The target is a SPOR domain-containing protein from Photobacterium.

Target sequence: MVESREPQKASYEFAAAPETGFTVQVLGLSQNNGFAPYVAKLPGQQPVWINQKTYREKPWYTLLYGHFKTVEEAQAAIQQLPGDIQSFGPFVRSLAKIHQSPEPKLTKVN

Starting minibinder sequence: QSKEELLEEVVRELESLLPYFTDPELLQRLEEAIQRVADAFEENDVASYRIEFKKRGKYVRLVITLFDKNGNELFRPLIEN

Computed backbone of the complex, before any changes:
């Protein structure tokens, strides 16, 4: 086991996200270093993840907010998001579809 | 027309707008919005789209709307300075 905290913190969230239900994709960024101001604006009490993927051979990071049983609950959660976040076009995502990639690369933020 | 072909068409149309986005920060926002469009296509069965673009001097407004086969809105990002 590696004794460093930095690698172990990232690893504890590997494949931890639920495989069923729905989440909200809040926004995406080309780098994993700009999410903090947006995380700070999310309502409390819901889990938050960053999903890392590749688009057109470049890294792409998406901020996922919440775990909801239904599309309707996820859509209602979108309506509570601040207006500057609304301009990114948040939308509901199925957690099952996110986990269908060869390796889930979700990291819990909170 | 397949969903993949439709995505390529949307991306091509959005990429044709890149020269109008001369502010580097605004250009990055368009490039990131294109990737969010791809994410929305991955999640949803997109059947049609609308792109609304206006430029007046330095002012830019871009709205991208994706629709399902019933005309319901699936995804609608806005870029405006």
């Amino acid at each position: 086991m590696v004794e460093s905290r930095e690698p172990q913190k990232a690893s504890y969230e590997f494949a931890a996200a639920p495989e069923t239900g729905f989440t909200v994709q809040v926004l995406g960024l080309s780098q994993n270093n700009g999410f903090a101001p947006y995380v700070a604006k999310l309502p409390g009490q819901q889990p938050v993840w960053i999903n890392q993927k590749t688009y057109r051979e470049k890294p792409w990071y998406t901020l996922l907010y919440g775990h909801f049983k239904t599309v309707e609950e996820a859509q209602a959660a979108i309506q509570q998001l601040p207006g500057d976040i609304q301009s990114f076009g948040p939308f509901v995502r199925s957690l099952a579809k996110i986990h269908q990639s060869p390796e889930p690369k979700l990291t819990k933020v909170n | 027309q397949s969903k993949e072909e439709l995505l390529e068409e949307v991306v091509r149309e959005l990429e044709s707008l890149l020269p109008y986005f001369t502010d580097p920060e605004l250009l990055q926002r368009l490039e990131e919005a294109i990737q969010r469009v791809a994410d929305a296509f991955e999640e949803n069965d997109v059947a049609s789209y609308r792109i609304e673009f206006k430029k007046r001097g330095k002012y830019v407004r871009l709205v991208i709307t994706l629709f399902d086969k019933n005309g319901n809105e699936l995804f609608r990002p806005l870029i405006e300075n």

All structures and binding outcomes described here come from computation, not from experiment.

## Round 1: Position 43

The first change is E to Q at position 43, in the binder's second helix. E43 lies against target F91, R93 and S94, forms salt bridges with R93 and K97, and hydrogen-bonds to S94 and K97. The change is predicted to be strongly deleterious. Q43 keeps the hydrogen bonds but loses the salt bridges. Since the two side chains are nearly alike in shape, the missing charge is the likely cause.

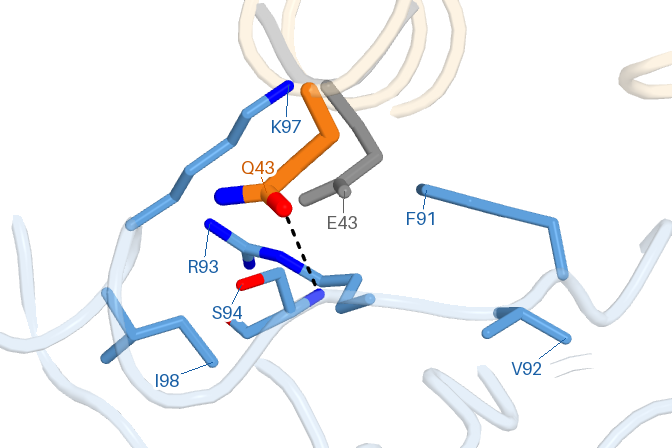
E to Q at position 43, with the old side chain gray, the new one orange, and target residues including R93 and K97 blue. Throughout, dashed lines are the polar contacts of just the one model drawn; a bond that most other predictions lack is treated as absent in the text.

## Round 2: Position 78

L to V at position 78 alters a residue in the binder's third strand that rests on target S87 and shares a backbone hydrogen bond with it. This is predicted to be beneficial, and V78 enters the running best. Only the backbone bond remains. Valine's branched side chain favors strand geometry, which may steady that pairing.

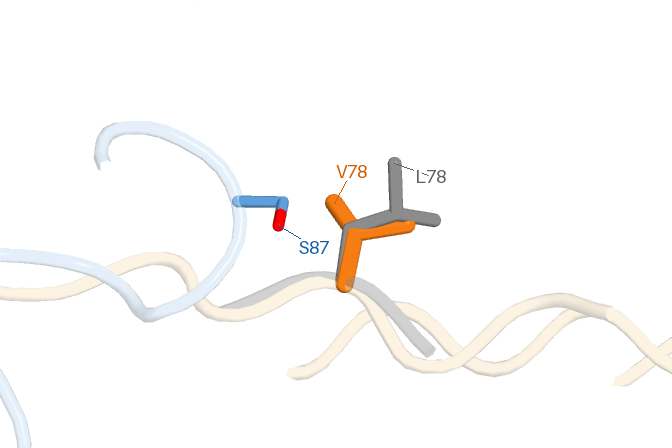
L to V at position 78, beside target S87.

## Round 3: Position 35

Binder Q35 leans on target Y55 and W60. Changing Q to G at position 35 is predicted to be beneficial, and the change is carried forward. G35 only grazes those rings, but binder Q28 gains a hydrogen bond to target S30, and binder R36 now meets target G28. Removing the side chain may let the helix settle closer.

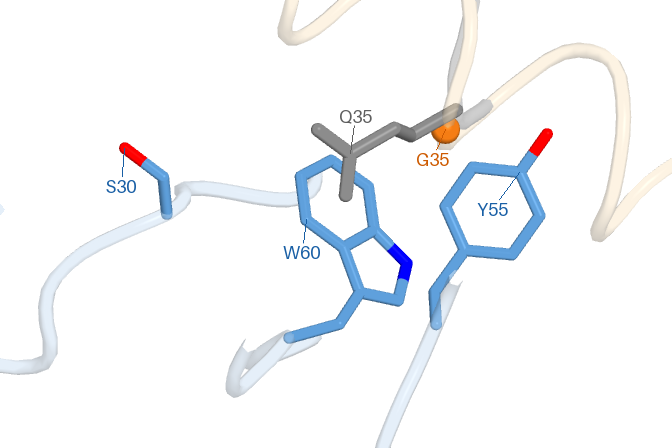
Q to G at position 35, with target S30, Y55 and W60.

## Round 4: Position 78

Next comes V to Q at position 78, where the binder's backbone pairs with target S87. The effect is predicted to be strongly deleterious. Q78 holds no lasting contact, binder Q28 loses target S30, and binder R36 loses target L27 and G28. Glutamine may support the strand less well than hydrophobic valine or leucine.

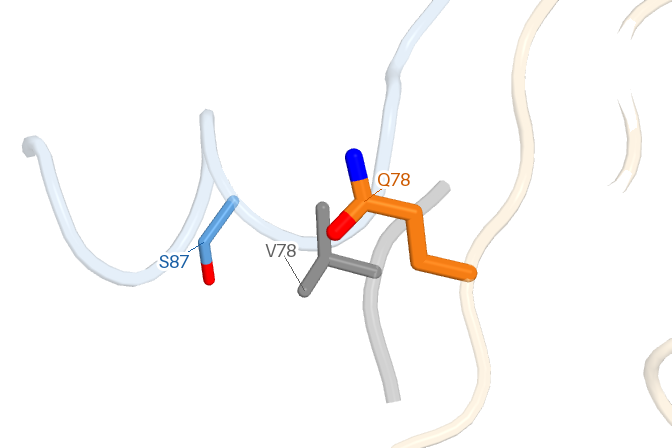
V to Q at position 78, beside target S87.

## Round 5: Position 32

E to K at position 32 reverses the charge of a residue that touches target L29 and W60 and hydrogen-bonds to the side chain and backbone of S30. It is predicted to be highly deleterious. K32 retains only W60, probably because lysine cannot accept hydrogen bonds. Elsewhere the binder gains contacts with target R56 and G89 but loses others with L27, G28 and S30.

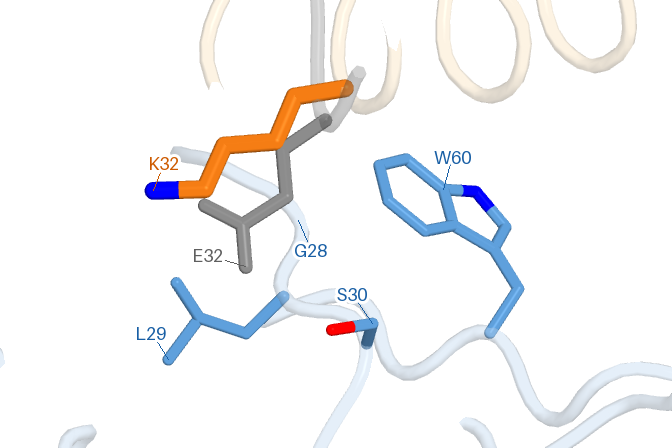
E to K at position 32, with target L29, S30 and W60.

## Round 6: Position 28

In the running best, binder Q28 hydrogen-bonds to target S30. Q to I at position 28 is predicted to be deleterious. I28 finds no stable partner on the target, and the loss of the polar link plausibly explains the cost.

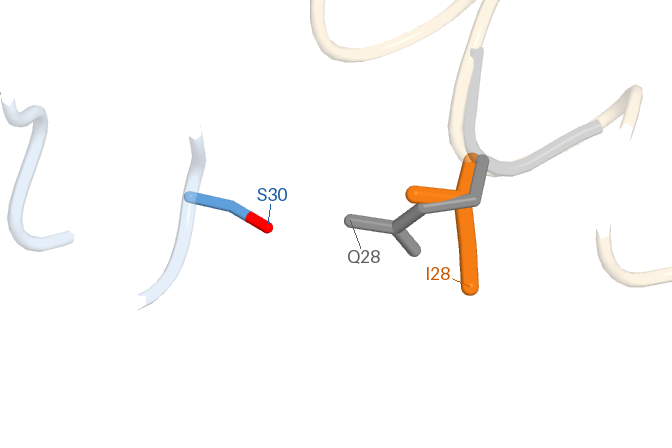
Q to I at position 28, near target S30.

## Round 7: Position 80

E to K at position 80 affects a strand residue with no persistent target contact. The change is predicted to be neutral and is not kept. K80 makes no such contact either, which suggests that charge matters little here.

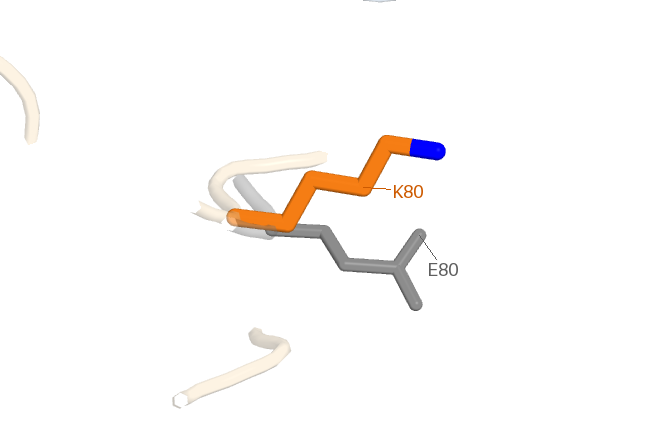
E to K at position 80, with no target residue near enough to show.

## Round 8: Position 43

E to L at position 43 puts a hydrophobic side chain in place of the acid that pairs with target R93 and K97. This is predicted to be severely deleterious. The binder can no longer be placed with confidence, presumably because leucine offers those basic residues no partner.

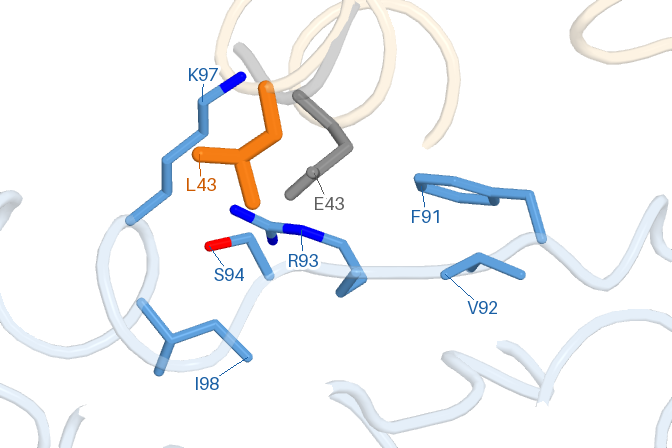
E to L at position 43, overlaid on the earlier pose, with target F91, R93 and K97.

## Round 9: Positions 35, 43 and 78

This round combines G to W at position 35, E to S at position 43 and V to S at position 78. Beforehand, G35 skims target Y55 and W60, E43 bridges to target R93 and K97, and V78 pairs with target S87. The combination is predicted to be strongly deleterious, and no reliable binding geometry emerges. Lost charge, added bulk or a less stable strand could each contribute.

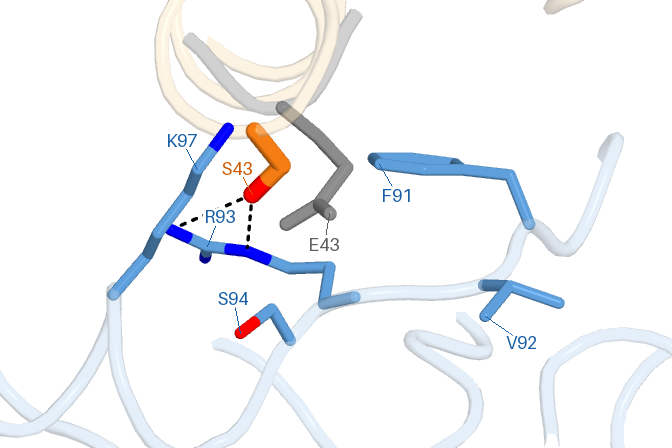
E to S at position 43, with target R93, S94 and K97.

## Round 10: Positions 38, 43 and 78

The changes are A to G at position 38, E to K at position 43 and V to D at position 78. Binder A38 sits against target Y55, while E43 and V78 hold their salt bridges and backbone bond. The set is predicted to be highly deleterious, leaving the binder's placement uncertain. Repulsion between the new lysine and target R93 and K97 is plausible, but cannot be separated from the other changes.

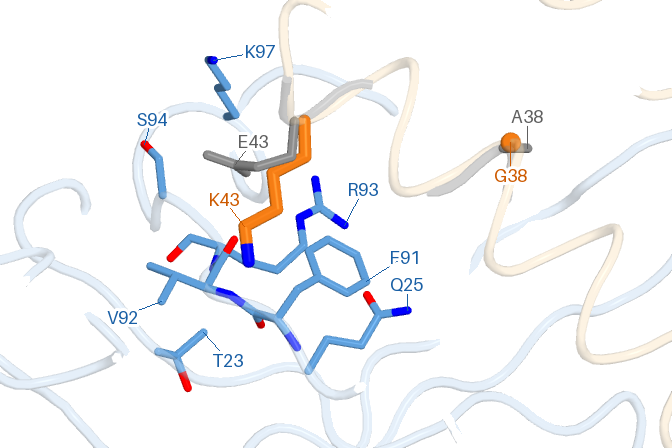
E to K at position 43 and A to G at position 38, overlaid on the earlier pose, with target Q25, F91, R93 and K97.

## Round 11: Position 15

E to D at position 15 shortens an acid in the binder's first helix that forms a salt bridge with target R56. The shortening is predicted to be deleterious. The bridge survives and binder E43 gains contact with target V92, but binder R36 loses target G28 and binder V78 loses target S87. The binder may shift to keep the shorter acid within reach.

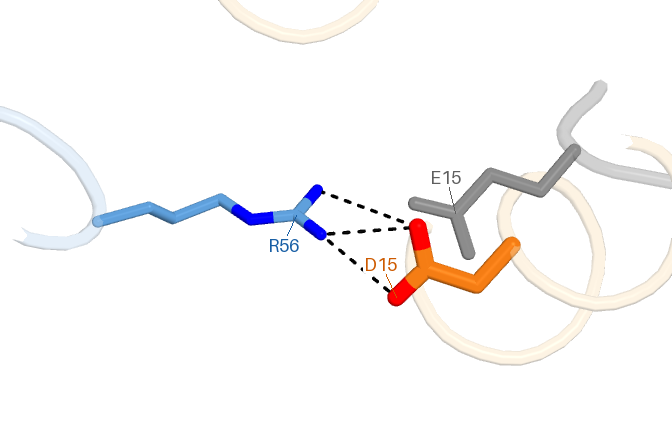
E to D at position 15, beside target R56.

## Round 12: Position 43

E to V at position 43 replaces the partner of target R93, S94 and K97 with a small, branched residue. It is predicted to be strongly deleterious. V43 still touches target F91 and R93, but without salt bridges or hydrogen bonds. Nonpolar contact alone appears insufficient here.

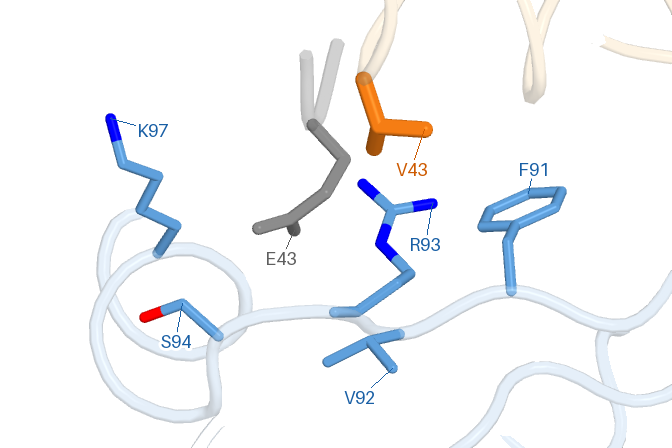
E to V at position 43, with target F91, R93, S94 and K97.

## Round 13: Positions 32, 39 and 43

E to D at position 32, D to M at position 39 and E to D at position 43 come together. The two glutamates engage the target around S30 and R93, while binder D39 hydrogen-bonds to target Q25 and W60 and pairs with K53. The result is predicted to be severely deleterious, and the model yields no dependable complex. The shorter acids may not reach, and methionine cannot form a salt bridge, but no single cause is isolated.

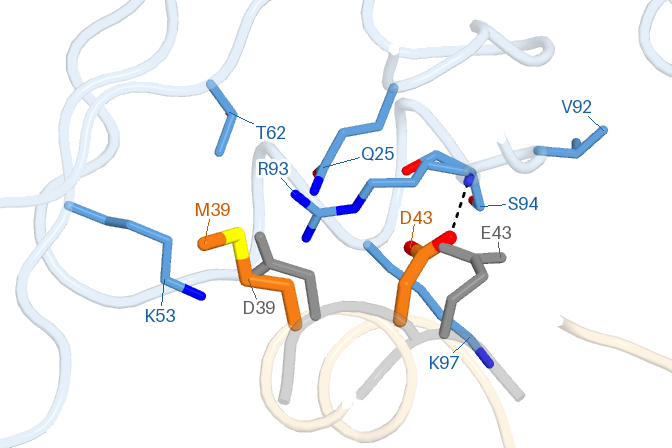
E to D at position 43 and D to M at position 39, with target Q25, K53, R93 and K97.

## Round 14: Position 42

Binder E42 forms salt bridges with target K53 and R93 and a hydrogen bond with S101. E to Y at position 42 is predicted to be strongly deleterious. Y42 merely brushes target R93, K97 and S101, while binder Q28 loses target S30 and binder R36 stops resting on target F88. An uncharged ring seems a poor match for this basic patch.

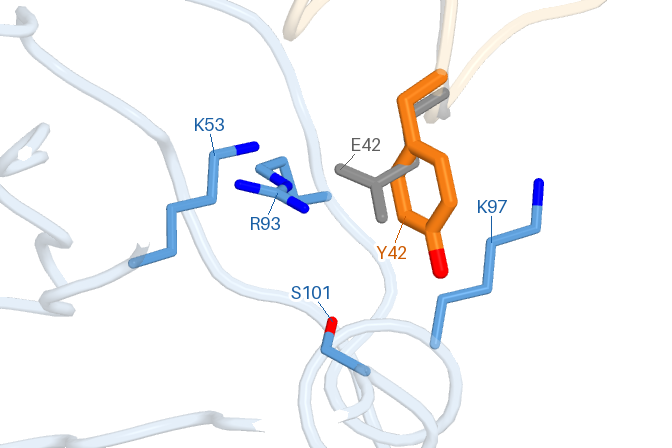
E to Y at position 42, with target K53, R93, K97 and S101.

## Round 15: Positions 36, 60 and 80

R to Q at position 36 accompanies V to S at position 60 and E to S at position 80. Binder R36 lies against target L27, G28, W60 and F88 and bonds to the F88 backbone, whereas the other two lack lasting contacts. The combination is predicted to be beneficial and becomes the running best. Q36 keeps L27, W60 and the F88 bond, and adds hydrogen bonds to target Q25 and the G28 backbone. Neither serine engages the target. An amide can both donate and accept hydrogen bonds, which may help, although the gain belongs to the changes jointly.

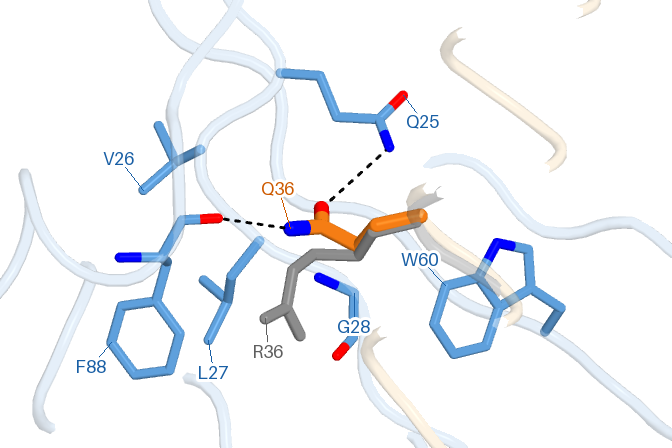
R to Q at position 36, with target Q25, L27, G28, W60 and F88.

## Round 16: Position 40

A to Y at position 40 enlarges a residue that sits against target F91. This is predicted to be highly deleterious. Y40 still meets F91, as binder Q36 now does, but Q36 loses target W60 and its F88 bond, and the backbone of binder E43 loses target K97. The ring probably crowds a space suited to a methyl group.

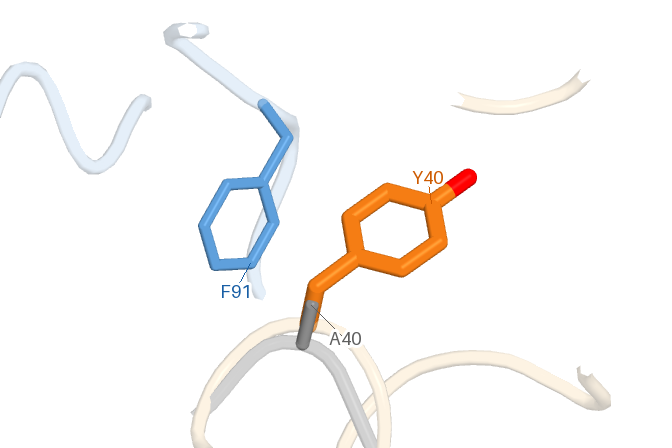
A to Y at position 40, beside target F91.

## The resulting design

The best design overall comes from round 15 and is predicted to be far better than the start. It carries Q to G at position 35, R to Q at position 36, V to S at position 60, L to V at position 78 and E to S at position 80.

Final sequence: QSKEELLEEVVRELESLLPYFTDPELLQRLEEAIGQVADAFEENDVASYRIEFKKRGKYSRLVITLFDKNGNELFRPVISN

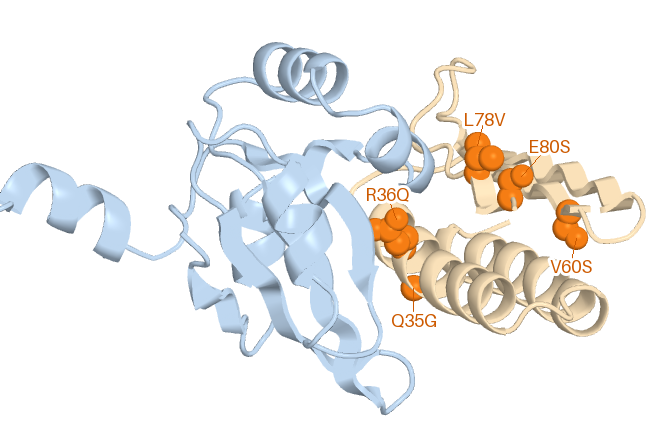
The final complex, with the target pale blue, the binder pale orange and side chains that differ from the start as orange spheres.

The predictions favor a binder whose second helix presents acids to the target's basic residues: D39 to K53, E42 to K53 and R93, and E43 to R93. Position 43 tolerates none of the replacements tried, even glutamine. Glutamate is also preferred at position 32, facing target S30, and at position 15, reaching target R56.

Near the target's aromatic Y55, W60 and F91, the favored binder residues are small: G35, A38 and A40. Among them, binder Q36 supplies an amide for hydrogen bonding. Outside the helix, binder F75 covers target G89 and F91, and strand-favoring V78 pairs with the backbone of target S87. The predictions argue against removing or reversing the interface charges, shortening E15, adding a large ring at position 40, or placing isoleucine at position 28 or a polar residue at position 78.